Designing a minibinder against a FlbD family protein

How can a small helical protein hold a surface that mixes opposite charges, hydrophobic side chains and exposed backbone? Each calls for a different partner, and all lie close together. This is the problem posed by a site of loops and strands on a flagellar FlbD family protein from Bradyrhizobium. Nothing here rests on measured binding, since all structures and outcomes are computed.

The target sequence is: MIRRRAFITALGIAAMWPLAARAQDPALARLGAIKLTEPRGKPVYINIALLTFVKPDAHIAGASVELGLTSGRVQAVQENIEEIIRLVRASHRGELTWIKLTEPNGKSIYINVSQVTAVRSDSQIPGANAELGFASGKLQGVRETSDEVMQLVATLAGQTGRLP

The starting minibinder is: NEVIELLRNIKDPKELKKKAEELKKRKGLSKDDKFIIESYLIYAKYMEDGKYGDAKITLELINYDIPEILN

The two are predicted to dock like this:
Amino acid sequence: MIRRRAFITALGIAAMWPLAARAQDPALARLGAIKLTEPRGKPVYINIALLTFVKPDAHIAGASVELGLTSGRVQAVQENIEEIIRLVRASHRGELTWIKLTEPNGKSIYINVSQVTAVRSDSQIPGANAELGFASGKLQGVRETSDEVMQLVATLAGQTGRLP
Amino acid sequence: NEVIELLRNIKDPKELKKKAEELKKRKGLSKDDKFIIESYLIYAKYMEDGKYGDAKITLELINYDIPEILN
Repeated sequence: MIRRRAFITALGIAAMWPLAARAQDPALARLGAIKLTEPRGKPVYINIALLTFVKPDAHIAGASVELGLTSGRVQAVQENIEEIIRLVRASHRGELTWIKLTEPNGKSIYINVSQVTAVRSDSQIPGANAELGFASGKLQGVRETSDEVMQLVATLAGQTGRLP
Repeated sequence: NEVIELLRNIKDPKELKKKAEELKKRKGLSKDDKFIIESYLIYAKYMEDGKYGDAKITLELINYDIPEILN
């Protein structure tokens, strides 16, 4: 079995931003990829366009954030949500497709709307007022209503002049 | 890895928590040992709280991130 290893470079203070930027491979940035850190410290490379969500949950030791992938798999990482969202926004591919919503538990969750297949007002998830579907069949409940979610999507599309 | 073998087959969350806390007190734990112990403590807590969906996520992440690998 070939192990997937990605080398992390992370965690710059704002004053060290130019040095951290030089640690990132420019070819990865052009593809919309970033280097992150698995819970045990191994590097992992993530294609931002194939993320469905980013949320500050930690189901395993060593993790601060969990990433949804289009496959339905969850990838835990060490980086905090602010750092990940900063990297996503710095990518030309991820900047304009993300909205901030609220998990049923009250924590912020960031959703890649280009990966959302449906927004439904019916949800069996306790505390959810809308349910987002992804191509994998995974469902995500949010506190926002379906109308509120669609207002945020429309606002994002108005800012970009694009609707996918 | 001896730690994962001691913990992975304990079904009762209270037994699992007790054993994991016992192992946590050992000297000379590697980083992998500490990761395994703390992750099983998280799993046991979810199981005690009846959060079986969350517990399943924890277990899946343990199995993916520990290259026991797999072979």

The binder meets the site with its third and fourth helices. From helix 3, Asp32 forms a salt bridge with target Arg40, while Phe35, Ser39, Ile42 and Tyr46 line the target loop that carries His59, Ile60 and Ala61. From helix 4, Asp54 and Thr58 hydrogen-bond to His59, and Leu61 reaches toward target Val74 and Ala76. Each step substitutes binder residues in the baseline, the best design so far.

Problem. What happens when tyrosine 46, in helix 3, is changed to histidine?

Solution. Predicted affinity falls. Tyr46 rests against target His59, whereas the new histidine only grazes it. The smaller ring probably covers too little of its partner, and tyrosine stays.

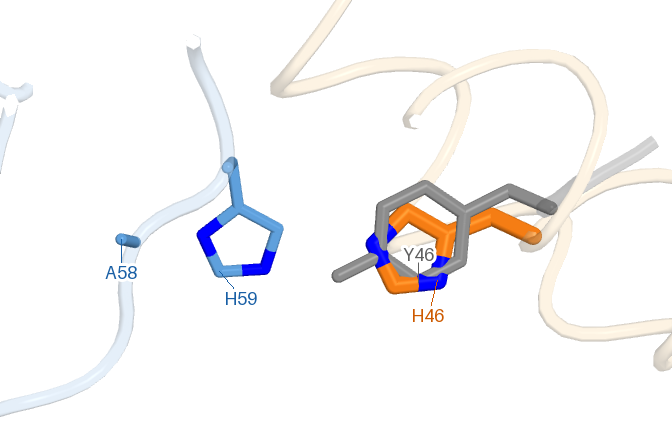
Tyrosine 46 to histidine near target Ala58 and His59, with the old side chain gray, the new one orange and target residues blue. These views use one predicted model apiece and draw its polar contacts as dashes; the text goes by what most predictions agree on, which may be fewer bonds.

Problem. How does helix 4 respond to aspartate 65 to phenylalanine together with isoleucine 66 to glutamine?

Solution. The variant is far inferior by the score and is dropped. In the baseline, Asp65 touches target Pro39, lies near the like charge of Glu38 and hydrogen-bonds through its backbone to Arg40, which binder Ile66 just brushes. The variant has no reliable docked arrangement, so its contacts cannot be read, and this step cannot separate the two substitutions.

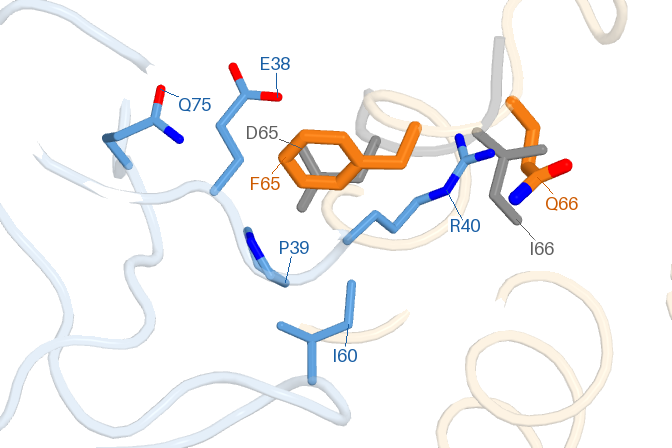
Aspartate 65 to phenylalanine and isoleucine 66 to glutamine, overlaid on the earlier pose near target Glu38, Pro39 and Arg40.

Problem. What about aspartate 65 to alanine alone?

Solution. Predicted affinity falls sharply, and again the binder cannot be placed with confidence. Alanine removes the possible repulsion from target Glu38 and still has a backbone to offer Arg40. The side chain therefore seems to matter, perhaps because its negative charge suits the nearby arginine. Asp65 remains.

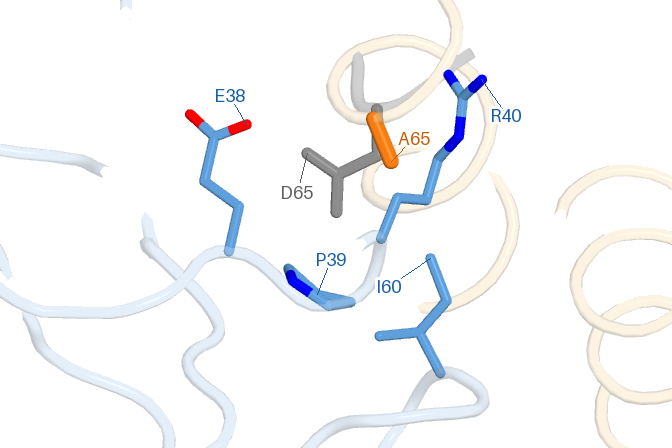
Aspartate 65 to alanine, superimposed on the earlier pose beside target Glu38, Pro39, Arg40 and Ile60.

Problem. What follows from tyrosine 64 to histidine, in helix 4?

Solution. Predicted affinity is essentially unchanged. Tyr64 lies against target Arg73, and histidine forms a hydrogen bond with that residue instead. One interaction apparently pays about as well as the other, and the baseline stands.

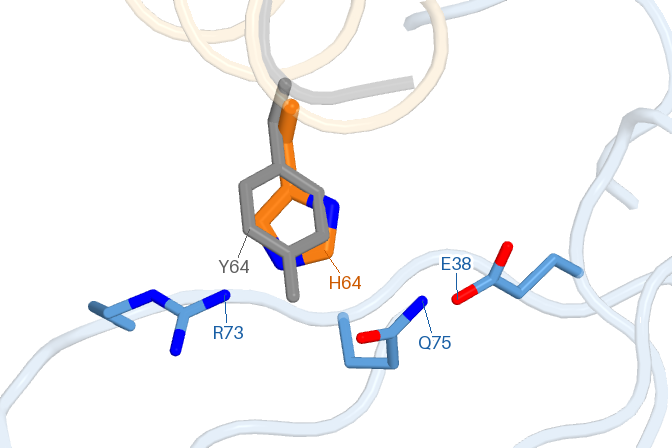
Tyrosine 64 to histidine, with target Glu38, Arg73 and Gln75.

Problem. Take phenylalanine 35 to tryptophan along with proline 67 to glutamate. How does the pair fare?

Solution. Predicted affinity rises. Trp35 keeps the phenylalanine's contacts with target Arg40, Ile60 and Ala61 and adds a hydrogen bond to the Ala61 backbone, something an indole NH can supply and a phenyl ring cannot. Neither residue at binder position 67 touches the target consistently, though removing proline may regularize helix 4.

Elsewhere, binder Ser39 gains contact with Ile60 and binder Glu68 pairs with target Lys42, while Leu61, Ile62 and Asp65 lose packing against the target. The credit cannot be divided between the substitutions, and both enter the baseline.

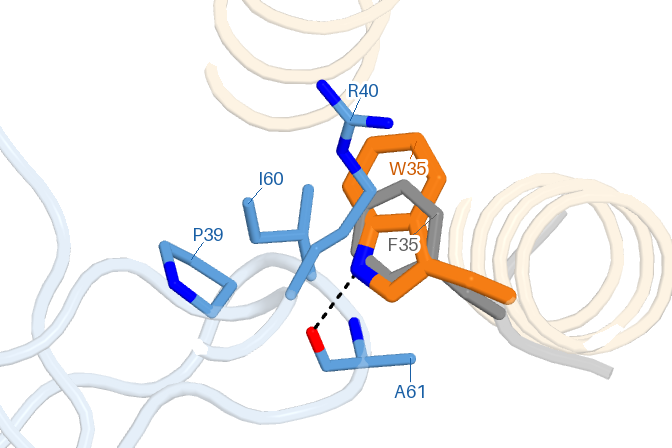
Phenylalanine 35 to tryptophan, with target Pro39, Arg40, Ile60 and Ala61.

Problem. What comes of combining leucine 61 to glycine with aspartate 65 to arginine?

Solution. By the score this variant is far inferior, and no dependable complex emerges. Glycine removes the side chain that meets target Ile60 and Val74, and it tends to destabilize helices. Arginine brings positive charge close to target Arg40. Either could be responsible, and neither is kept.

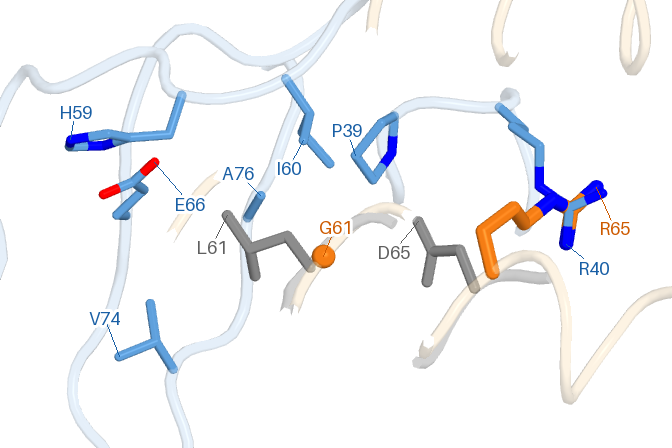
Leucine 61 to glycine and aspartate 65 to arginine, placed on the earlier pose near target Arg40, Ile60 and Val74.

Problem. Where do lysine 31 to aspartate and isoleucine 57 to glutamate leave the design?

Solution. Predicted affinity stays about level. Lys31, in helix 3, only skims target Arg40, and aspartate makes no lasting contact. In helix 4, Glu57 preserves the isoleucine's contact with target His59 and also reaches Val74, but it approaches the like charge of target Glu66. Gains and costs may cancel, and the baseline is retained.

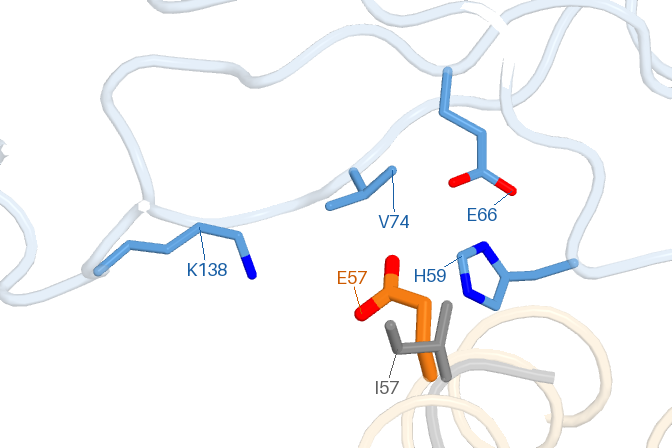
Isoleucine 57 to glutamate, with target His59, Glu66, Val74 and Lys138.

Problem. What is the effect of leucine 61 to threonine?

Solution. The variant is inferior by the score. Leucine spans target Ile60 and Val74, but threonine reaches only Ile60. Binder Trp35 gains contact with Pro39, and Ile62 with Ile60, without making up the difference. A short, polar side chain probably leaves this hydrophobic patch underfilled, so leucine stays.

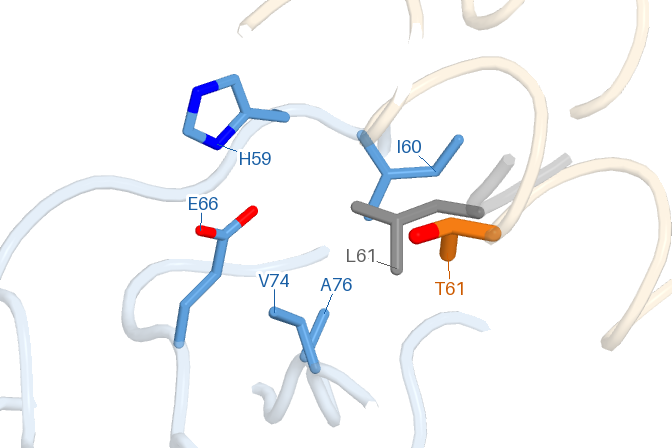
Leucine 61 to threonine, with target His59, Ile60, Glu66, Val74 and Ala76.

Problem. Near the end of helix 4, what does glutamate 68 to isoleucine do?

Solution. Predicted affinity hardly moves. Glu68 forms salt bridges with target Arg40 and Lys42, while isoleucine makes only glancing contact with Arg40. Meanwhile binder Asp65 exchanges its backbone hydrogen bond to Arg40 for a salt bridge, which may compensate. The substitution is not adopted.

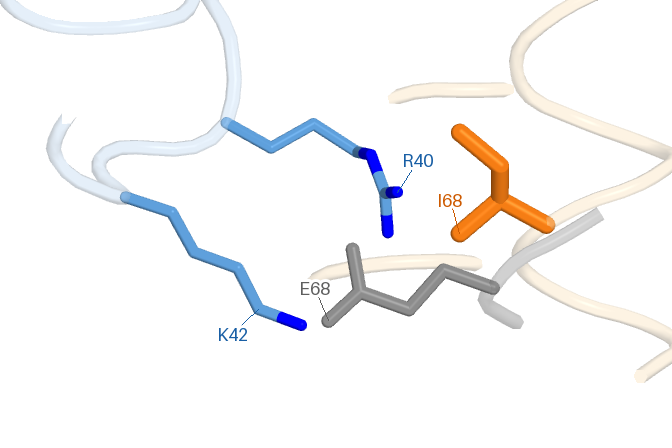
Glutamate 68 to isoleucine, beside target Arg40 and Lys42.

Problem. In helix 3, how does serine 39 to tyrosine turn out?

Solution. There is a large fall in predicted affinity, with no trustworthy binding pose. Ser39 sits against target Ile60 and hydrogen-bonds to the backbone of Ala61. So close to the loop, there is probably no room for an aromatic ring. Serine is kept.

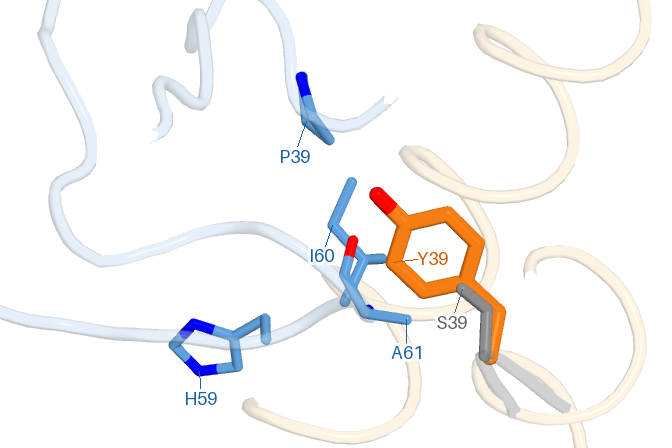
Serine 39 to tyrosine, overlaid on the earlier pose near target Pro39, His59, Ile60 and Ala61.

Problem. What results from leucine 61 to phenylalanine?

Solution. The score puts the two designs about even. The ring keeps target Ile60 and adds His59, Glu66 and Ala76, but gives up Val74. Binder Tyr64 also loses its packing on Arg73, and Asp65 its backbone hydrogen bond to Arg40. An aromatic ring appears to fit, but with no net benefit here, and the baseline holds.

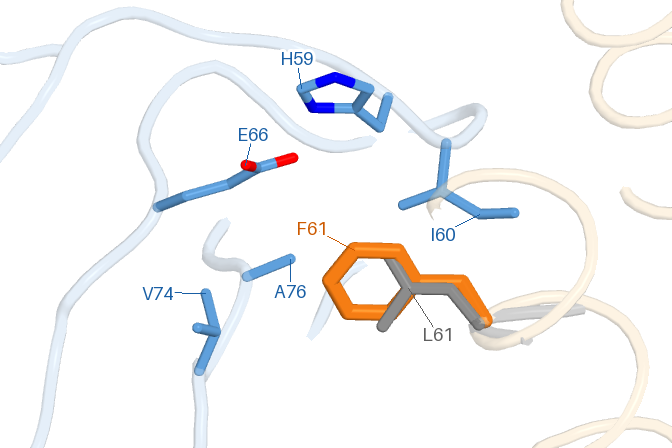
Leucine 61 to phenylalanine, with the old binder laid onto the new pose near target His59, Ile60, Glu66, Val74 and Ala76.

Problem. What should we expect from aspartate 65 to glutamate?

Solution. Predicted affinity rises. Both acids lie near target Glu38, but glutamate forms a salt bridge with Arg40 where aspartate has a backbone hydrogen bond. The extra methylene probably brings the carboxylate within better reach of the arginine. Glu65 joins the baseline.

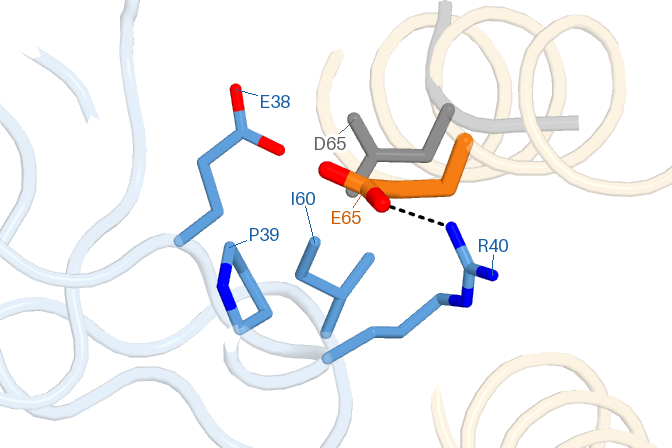
Aspartate 65 to glutamate, with target Glu38, Pro39, Arg40 and Ile60.

Problem. How does the design take tyrosine 64 to arginine?

Solution. Predicted affinity shows no clear change. Like tyrosine, arginine lies along target Arg73. It adds a hydrogen bond to the Val74 backbone but also puts two positive charges together, and these effects may offset each other. Tyr64 stays.

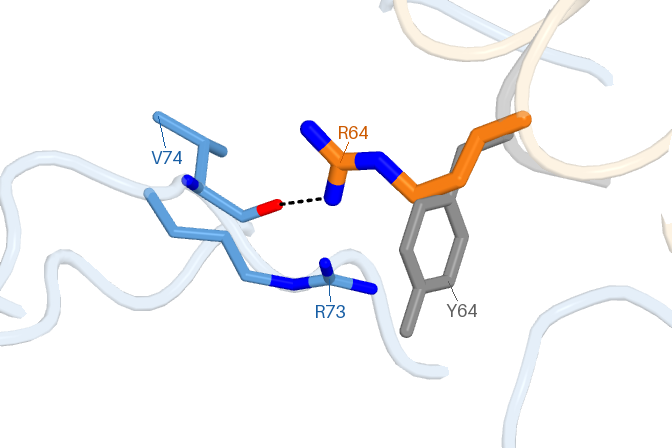
Tyrosine 64 to arginine, beside target Arg73 and Val74.

Problem. And what of glutamate 65 to isoleucine?

Solution. This variant is far inferior by the score, and its placement on the target is uncertain. Isoleucine cannot form the salt bridge with target Arg40. Every variant lacking an acid at position 65 fares badly, which suggests that attraction to Arg40 outweighs repulsion from Glu38. Glutamate remains.

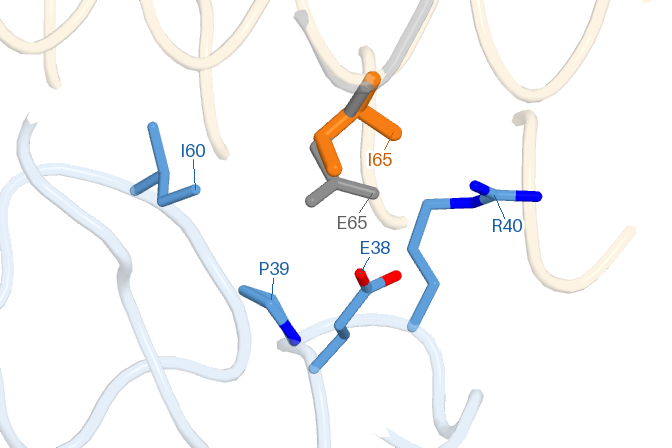
Glutamate 65 to isoleucine, superimposed on the earlier pose near target Glu38, Pro39, Arg40 and Ile60.

Problem. What happens with isoleucine 57 to leucine plus isoleucine 62 to glutamate?

Solution. Predicted affinity falls. Leu57 keeps target His59 and adds Val74, while position 62 makes only marginal contact with Ile60 before and after. Binder Ser39 loses its packing against Ile60. A charge near that hydrophobic residue may be costly, but the contacts do not settle the cause. Both isoleucines stay.

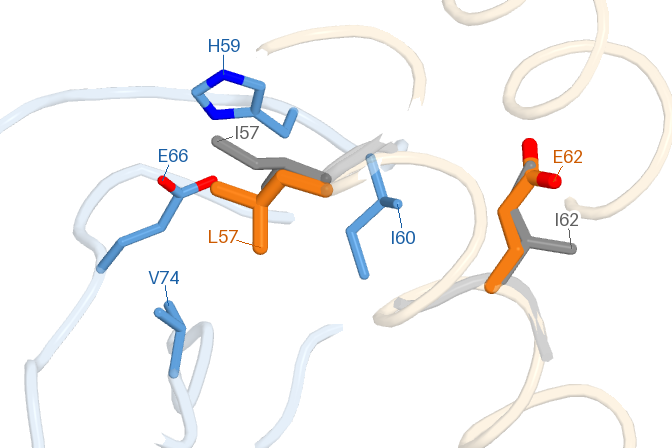
Isoleucine 57 to leucine and isoleucine 62 to glutamate, with target His59, Ile60, Glu66 and Val74.

Problem. What does leucine 61 to tyrosine bring?

Solution. The variant is superior by the score and becomes the baseline. Tyr61 keeps target Ile60 and Val74, extends to Pro39, Gln75 and Ala76, and hydrogen-bonds to Gln75 and the Ala76 backbone. Since phenylalanine gives no gain, albeit in an earlier baseline, the hydroxyl probably makes the difference.

Helix 3 adjusts too. Ile42 gains contact with target His59 and Ala61, and Tyr46 hydrogen-bonds to the Ala58 backbone. Trp35 and Ser39 lose contact with Ile60, and Ser39 gives up its hydrogen bond.

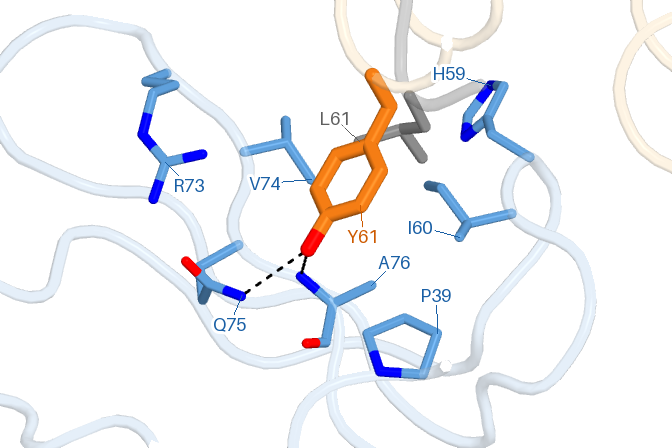
Leucine 61 to tyrosine, with target Pro39, Ile60, Val74, Gln75 and Ala76.

The best design thus carries Trp35, Tyr61, Glu65 and Glu67. It has a confidently modelled interface and is far superior to the start by the score.

Its sequence is: NEVIELLRNIKDPKELKKKAEELKKRKGLSKDDKWIIESYLIYAKYMEDGKYGDAKITLEYINYEIEEILN

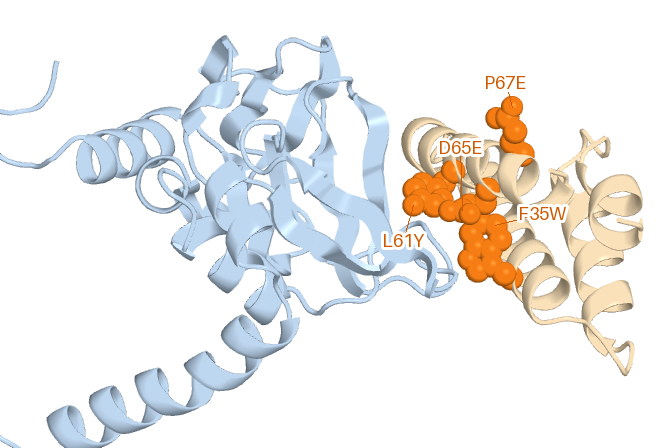
The final complex, with the target pale blue, the binder pale orange and the side chains that differ from the start as orange spheres.

What, then, does this target want? The predictions favor an acid at binder position 65, preferably glutamate, facing target Arg40. At position 61 they favor tyrosine, which covers the patch around Ile60 and Val74 and hydrogen-bonds to the neighboring strand. Tyrosine is preferred to histidine at 46, beside target His59. Tryptophan at 35 suits Arg40 and the Ala61 backbone, although its predicted benefit is seen only together with Glu67.

Binder Asp32 pairs with Arg40, and Ile42, Asp54 and Thr58 engage His59, but their importance is untested. Positions 64 and 68 tolerate the alternatives tried. The predictions argue against losing the negative charge at 65, shortening the side chain at 61, or putting a bulky ring at 39.